# A minibinder against the sheet and flanking helices of YdaF

The surface covered by the binder consisted of β-strands, neighbouring helices and several loops of the putative ribosomal N-acetyltransferase YdaF from Aneurinibacillus soli. It offered backbone groups for hydrogen bonding alongside a mixture of hydrophobic and charged side chains.

Target sequence: MLKETSELVGSCGYNNWIKEEGHRGEIGYDLGKEYWGQGIAAEVLEAMLDYGFTEMKLNRVEALVEPENIASIKMLKRIGFQKEGLLRDYQFVKGKFIDLEMHSLLKRDRMIQDTK

Starting minibinder, 85 residues: PRRVAIDREIDGDRYRLVFEVDDDDRLRMVFLYVNGELRMPWLFVGVRYSEVDEEDMFLYYVRRYRRFSGLDDLLEDFDDYRYRF

Computed backbone of the complex, before any changes:
């Protein structure tokens, strides 16, 4: 990973990319606690969404969020993601299965926001 | 801006990690290519390239790709929660 640094501020990218017949990606981010819920997280996420819809030619971007992560859910909602449902026991983490909420953003929803 | 790359063959697949560094010596993007095809783009903020351990980062993204692709579960004790919302 990074060399020991006390100041990792953020990264955002795609964990999974379904190219043919799907044109979708699962976006993820890692942001230091000092940047939680602030404009920096949204700014980084917006940049990678633009990259996904233009350079990767995605039609759909997915975000998987722990239901307890209210800050991320609020940010996703503000950006325009829609909640689709709860995926039970979706990820194995530190010896146990956890639930994740599926949130999505479509290219057409993004284009409507940019018109005008 | 400049690019730095690490190329390695692992279990018959060719992995290339490209570090995109801006004129202020900050890491901006990382791109993982698998057999010549881009699979994982990642944007960075606030990371100076002098702080990057290239080998660790290469291994990290290769492991992440293989896990999310269902190719390898040797990283099952590796905690991935840091890279999801």
């Amino acid at each position: 990973m990074l060399k020991e640094t006390s100041e990792l501020v953020g990264s955002c990218g795609y964990n999974n990319w379904i190219k043919e017949e799907g044109h979708r990606g699962e976006i993820g981010y890692d942001l230091g606690k000092e940047y939680w819920g602030q404009g920096i997280a949204a700014e980084v996420l917006e940049a990678m969404l633009d990259y996904g819809f233009t350079e990767m030619k995605l039609n759909r971007v997915e975000a998987l969020v722990e239901p307890e992560n209210i800050a991320s859910i609020k940010m996703l909602k503000r950006i325009g993601f829609q909640k689709e449902g709860l995926l039970r026991d979706y990820q194995f983490v530190k010896g146990k299965f956890i639930d994740l909420e599926m949130h999505s953003l479509l290219k057409r929803d993004r284009m409507i926001q940019d018109t005008k | 801006p400049r690019r730095v790359a690490i190329d390695r063959e692992i279990d018959g697949d060719r992995y290339r990690l490209v570090f995109e560094v801006d004129d202020d010596d900050r890491l901006r993007m990382v791109f993982l290519y698998v057999n010549g095809e881009l699979r994982m783009p990642w944007l960075f903020v606030g990371v100076r390239y002098s702080e990057v351990d290239e080998e660790d980062m290469f291994l990290y993204y290769v492991r992440r790709y293989r896990r999310f692709s269902g190719l390898d579960d040797l990283l099952e004790d590796f905690d991935d929660y840091r890279y999801r919302f």

At each step, a script made several changes to the running best, and the variant was compared with it. All structures were computer models, and the effects on binding were predicted from them rather than measured.

## The pairing strand and its neighbours

Step 1 introduced p.Met40Lys/p.Arg82Asn, and the predicted effect was strongly unfavorable for binding. Met40, in the binder's fourth strand, had only grazed target Tyr14 and Asn15, whereas lysine hydrogen-bonded to the Asn15 backbone. Binder Asn82 made faint new contact with target Tyr29 and Asp30. The binder shifted, but these local gains did not explain the loss, and the starting design was kept.

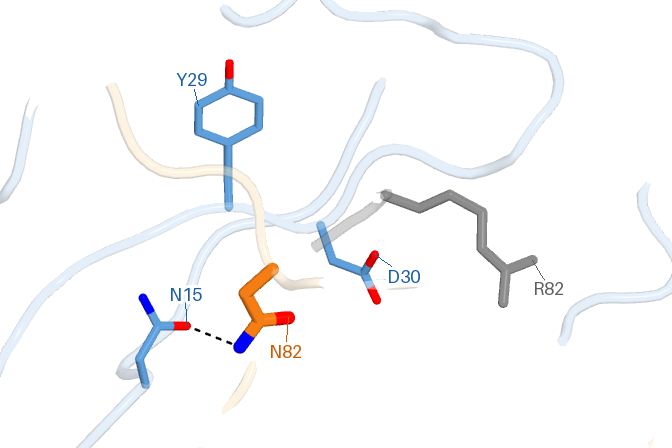
The p.Arg82Asn change near target Asn15, Tyr29 and Asp30, with the old binder superposed on the new pose, the old side chain gray, the new one orange and target residues blue. The close-ups each come from a single predicted structure, whose polar contacts are dashed; the text goes by what most predictions agree on, which may be fewer bonds.

In step 2 the binder was modified through p.Met29Ile/p.Met40Val, and its predicted affinity fell sharply. Met29, in the binder's third strand, had rested against target Met48, a contact that isoleucine did not maintain. Binder position 40 remained marginal. The shorter, branched isoleucine may have lacked the reach of methionine, although its effect was not isolated.

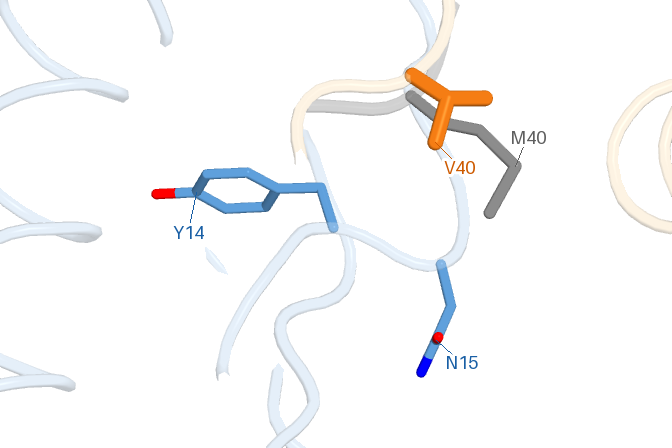
The p.Met40Val change beside target Tyr14 and Asn15.

The computed binding verdict for step 3, p.Met29Ile/p.Leu38Glu/p.Glu76Val, was much worse. Binder Ile29 only brushed target Met48 and Tyr51, and binder Val76 skimmed target Phe92. Binder Glu38 preserved the contacts with target Trp17 and Lys19 and added a hydrogen bond to Tyr51. The pose moved, and looser packing or a carboxylate among aromatic rings may have outweighed the new bond.

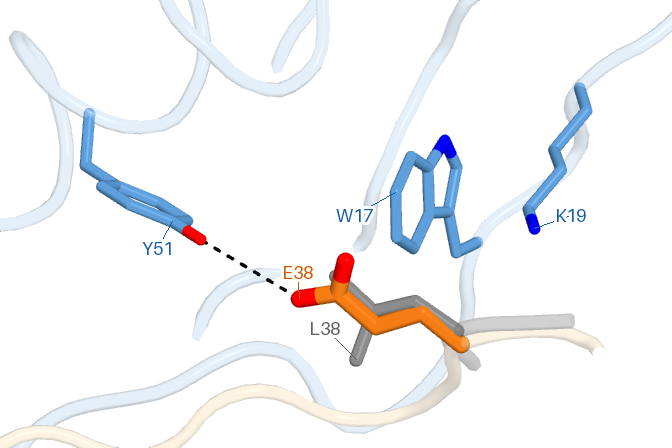
The p.Leu38Glu change among target Trp17, Lys19 and Tyr51.

Step 4, p.Pro41Phe/p.Trp42His, was a predicted loss for binding. In a shifted pose, binder Phe41 retained proline's backbone pairing with target Tyr14 and its packing against Tyr14, Met48, Tyr51 and Met56. Binder Trp42 had covered target Ser11 through Tyr14 as well as Gly28. Histidine covered only Cys12 and Gly13, and hydrogen-bonded to Asn15 instead of the Tyr14 backbone. Glycines leave a sheet's surface exposed, and the smaller ring probably covered it less well.

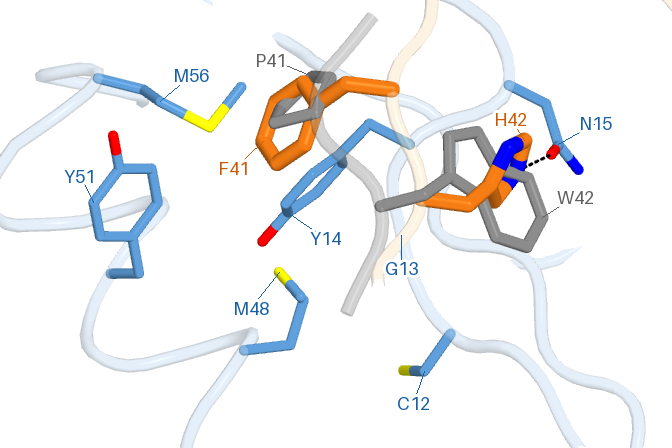
The p.Pro41Phe/p.Trp42His changes with target Cys12 through Asn15, Met48, Tyr51 and Met56.

Introducing p.Leu38Ser/p.Asp56Gly/p.Arg67Lys/p.Phe85Leu in step 5 decreased the modelled affinity. Binder Ser38 kept leucine's partners, and the two changes in the binder helix made little or no contact. At the binder's C-terminus, Leu85 stayed against target Tyr29 but exchanged Val65 and Ser72 for Trp36. The contacts did not single out a cause.

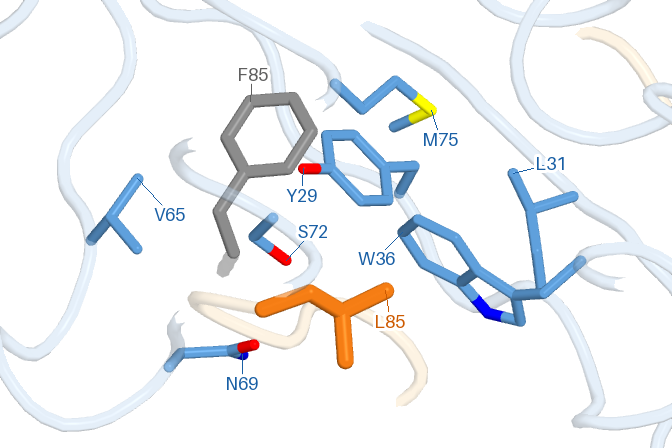
The p.Phe85Leu change near target Tyr29, Trp36, Val65 and Ser72.

## Around the target strand from Gly10 to Trp17

Step 6 applied p.Phe44Ala/p.Phe68Thr, with a computed effect that was highly unfavorable for binding. Binder Phe44 had lain against target Ser11, which alanine scarcely reached. In the binder helix, Thr68 stayed against target Asn15 and added a hydrogen bond to its backbone. The binder changed position, and the new bond apparently could not make up for the aromatic surface removed.

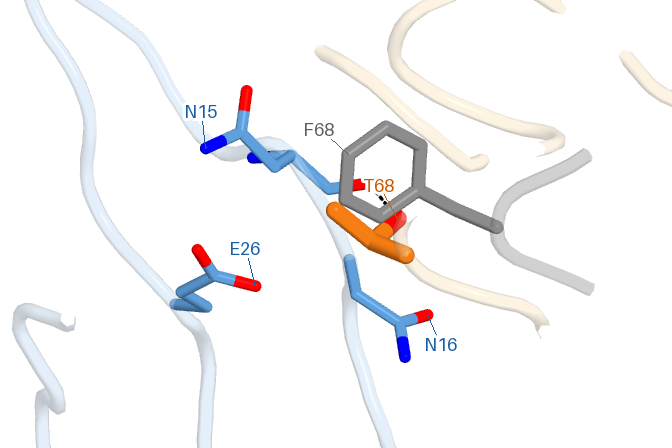
The p.Phe68Thr change beside target Asn15, Asn16 and Glu26.

Step 7 altered the binder through p.Leu38Ile/p.Leu43Pro/p.Asp53Gly/p.Phe68Val, and its expected affinity dropped steeply. The variant could not be placed reliably on the target. Binder Leu43 had paired its backbone with target Cys12 and packed against Met48. Proline lacks an amide hydrogen and could have disrupted that pairing, although the other changes may also have contributed.

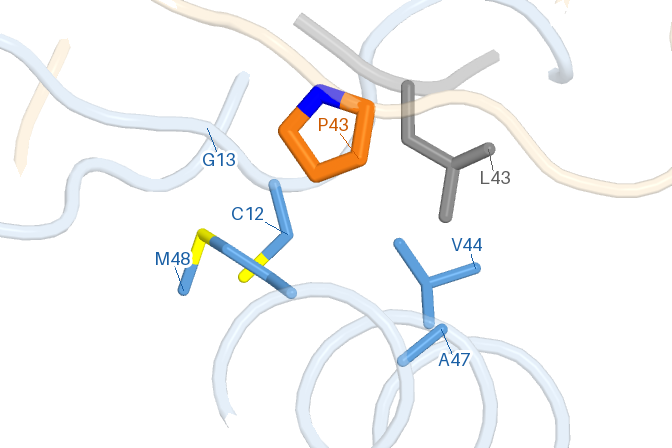
The p.Leu43Pro change with target Cys12, Gly13, Val44, Ala47 and Met48.

For step 8, p.Met29Leu/p.Arg39Asn/p.Asp79Ser, the verdict was a large decline in predicted binding. Replacing binder Arg39 removed a positive charge close to target Lys19, which in principle relieves repulsion. However, binder Leu29 made only glancing contact with target Met48, and binder Pro41 lost its packing there. Binder position 79 stayed peripheral. As in steps 2 and 3, giving up the long methionine side chain was a plausible cost.

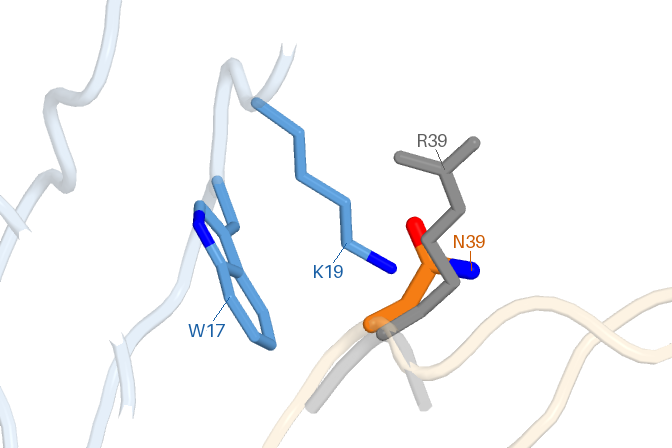
The p.Arg39Asn change beside target Trp17 and Lys19.

Step 9, p.Pro41Glu/p.Phe44Val/p.Asp53Pro/p.Arg64Lys, was a severe loss for modelled binding. No dependable bound arrangement emerged, so the new contacts were unknown. Burying glutamate in the hydrophobic site of binder Pro41 would probably have been costly. The same step also replaced binder Phe44, which had covered target Ser11, and binder Arg64, which had hydrogen-bonded to target Asn15.

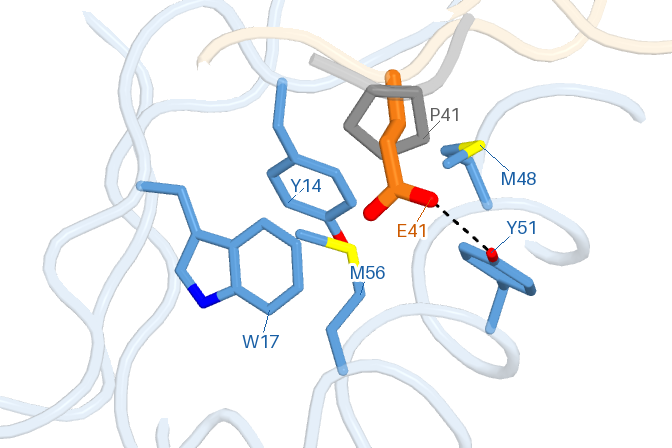
The p.Pro41Glu change among target Tyr14, Trp17, Met48, Tyr51 and Met56.

## The binder's tail, helix and fourth strand

Introducing p.Tyr81Ala/p.Tyr83Pro in step 10 left the predicted affinity essentially unchanged. Binder Tyr81 had merely grazed target Val93, and binder Tyr83 had no consistent partner. Neither replacement engaged the target, so there seemed to be little to lose, even though the pose moved. The starting design remained the running best.

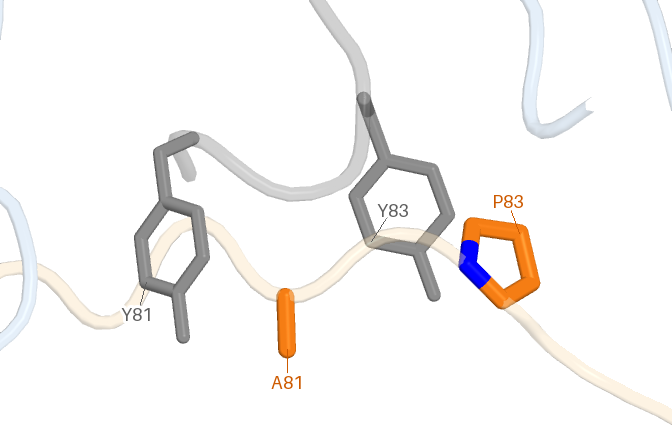
The p.Tyr81Ala/p.Tyr83Pro changes, with the old binder superposed on the new pose and no target residue near enough to be drawn.

Step 11 introduced p.Glu37Tyr/p.Arg39Val/p.Phe44Glu/p.Phe68Gln, and the predicted effect was very unfavorable for binding. The models gave no trustworthy placement. The changes removed the carboxylate of binder Glu37, which had formed a salt bridge with target Lys19, along with the nearby positive charge of binder Arg39. They also put polar groups where rings had met target Ser11 and Asn15. The lost bridge and the lost rings were both possible causes.

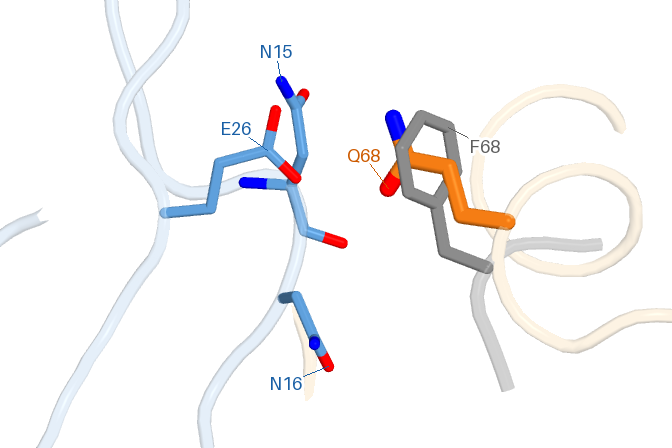
The p.Phe68Gln change near target Asn15, Asn16 and Glu26.

In step 12 the binder was modified through p.Leu43Met/p.Phe44Tyr/p.Arg67Tyr/p.Tyr81Arg, and its predicted affinity rose. Binder Met43 kept the backbone pairing with target Cys12 and packed against Ala47 as well as Met48, although binder Pro41 lost its own contact with that methionine. Binder Tyr44 preserved a ring over target Ser11, and binder Tyr67 lightly touched target Gln91.

In the tail, binder Arg81 formed a salt bridge with target Glu66 and lay against Val93, while the unchanged binder Arg84 gained contacts with target Leu64 and Gln91. The benefit may have come from widening the interface while conserving the strand's chemistry. All four changes entered the running best.

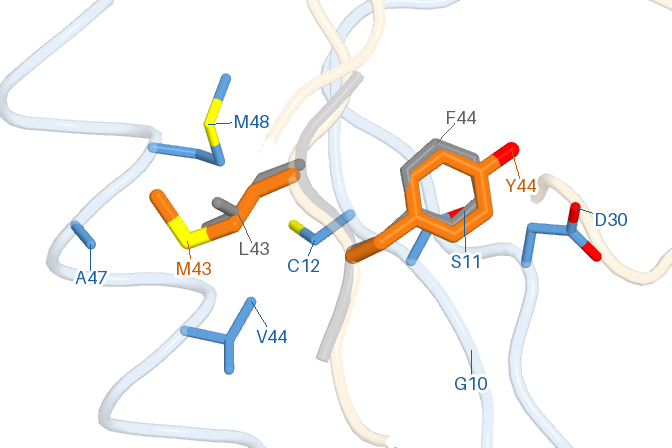
The p.Leu43Met/p.Phe44Tyr changes with target Ser11, Cys12, Ala47 and Met48.

The computed binding verdict for step 13, p.Pro41Met/p.Trp42Phe/p.Arg82Leu/p.Arg84Gln, was far worse. Binder Met41 kept the backbone pairing, but binder Phe42 covered less of the sheet than tryptophan and lost the hydrogen bond to target Tyr14. In the running best, binder Arg82 and Arg84 had formed salt bridges with target Asp30 and Glu26, respectively. Both disappeared, as did the polar links to target Lys19 when the pose shifted. Reduced sheet coverage and lost charge pairing were both likely costs, and the variant was discarded.

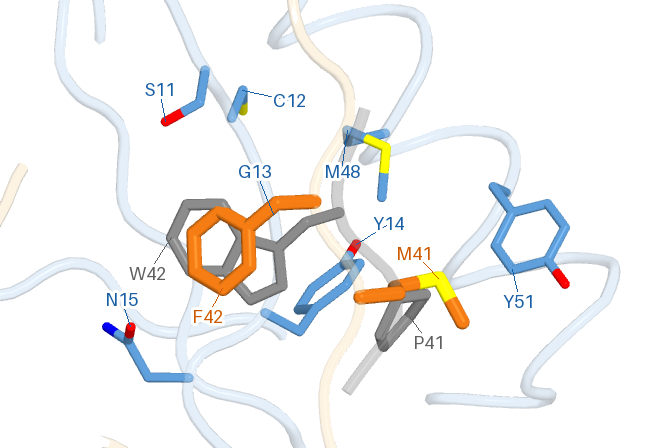
The p.Pro41Met/p.Trp42Phe changes with target Ser11 through Asn15, Met48 and Tyr51.

## Loops at the rim of the interface

Step 14, p.Gly46Leu/p.Asp79Ser/p.Arg82Thr, was predicted to be roughly binding-neutral. Binder Leu46 gained packing against target Val9, while binder Ser79 lost touch with target Lys94. Binder Thr82 rested against target Asp30 without the former salt bridge or backbone bond. In the shifted pose, binder Asp80 paired with target Lys94, but binder Arg84 lost its bridge to target Glu26. Gains and losses appeared to cancel, and the changes were not retained.

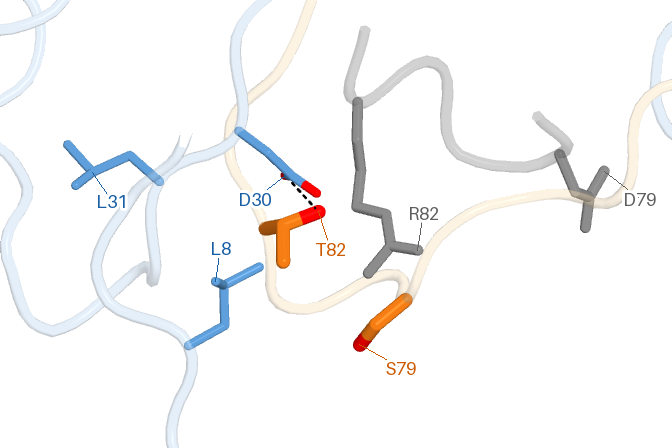
The p.Asp79Ser/p.Arg82Thr changes with target Leu8, Asp30 and Leu31, the old binder superposed on the new pose.

Introducing p.Glu54Pro/p.Asp80Pro in step 15 increased the modelled affinity. Binder Asp80 had hardly reached target Lys94, whereas proline settled against Gln91 and Val93. The adjacent binder Arg81 gained packing against target Ile98. Position 54, in the binder helix, had no stable contact before or after. Proline may have supplied nonpolar surface and stiffened the tail, though the two changes were not separated. Both were carried forward.

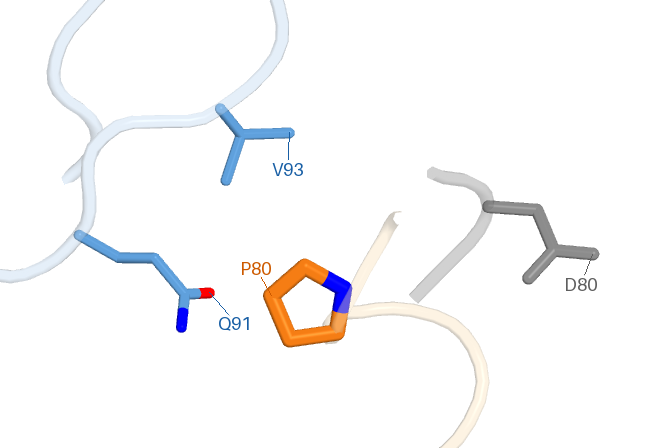
The p.Asp80Pro change beside target Gln91 and Val93, with the old binder superposed on the new pose.

Step 16 applied p.Asp53Asn/p.Asp77Gly/p.Phe85Ala, and the predicted effect was favorable for binding. In the running best, binder Phe85 had occupied a broad hydrophobic site that included target Ile27, Tyr29, Ala63, Val65 and Leu76. Alanine kept only the packing against Tyr29 and Ala63 and the backbone pairing with target Leu64. Binder Asn53 brushed target Met1, binder Gly77 had no consistent partner, and binder Val47 gained contact with target Val9. These contacts did not readily explain the improvement. All three changes were kept.

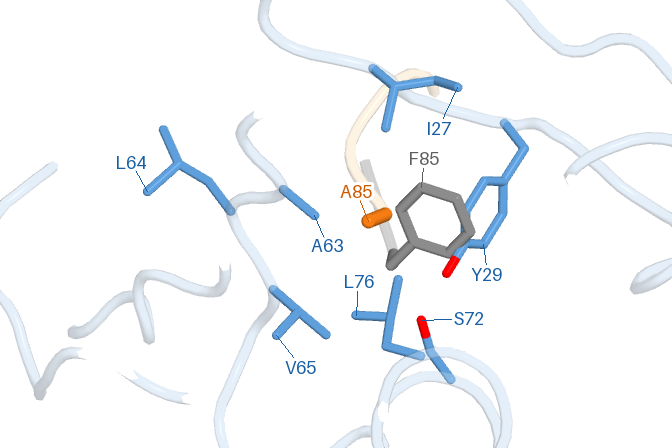
The p.Phe85Ala change among target Ile27, Tyr29, Ala63, Leu64, Val65, Ser72 and Leu76.

## The whole interface

The best design overall combined the changes of steps 12, 15 and 16. It was predicted to bind far better than the starting design, and its interface was modelled with confidence.

Final sequence: PRRVAIDREIDGDRYRLVFEVDDDDRLRMVFLYVNGELRMPWMYVGVRYSEVNPEDMFLYYVRRYRYFSGLDDLLEGFDPRRYRA

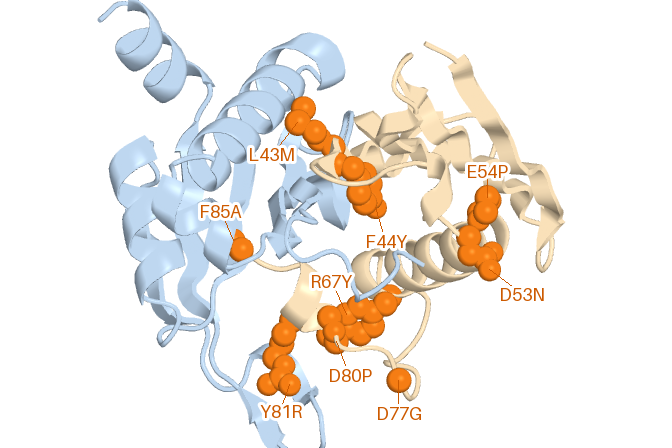
The final complex, with the target pale blue, the binder pale orange and side chains that differ from the start shown as orange spheres.

Because every step combined changes, the preferences at individual positions remained inferences. The predictions favored a binder strand whose positions 41, 43 and 45 paired with the backbone of target Tyr14, Cys12 and Gly10. Along this strand, they favored proline at 41 against target Tyr14, Tyr51 and Met56, and tryptophan at 42 across the sheet. A flexible hydrophobic residue at 43 suited target Ala47 and Met48, and an aromatic ring at 44 suited target Ser11. Binder Met29, Glu37, Leu38, Arg39, Met40 and Phe68 were never replaced without a predicted loss.

In the binder's tail, the favored designs placed Pro80 and Arg81 against target Gln91, Val93 and Ile98, and arginines at 82 and 84 opposite target Asp30 and Glu26. Alanine sufficed at binder position 85, where the backbone paired with target Leu64. The predictions disfavored variants with a smaller ring at binder position 42, a charge at 41, proline at 43, or nonaromatic residues at 44 and 68, and an added hydrogen bond was no assurance of better predicted binding where packing was lost.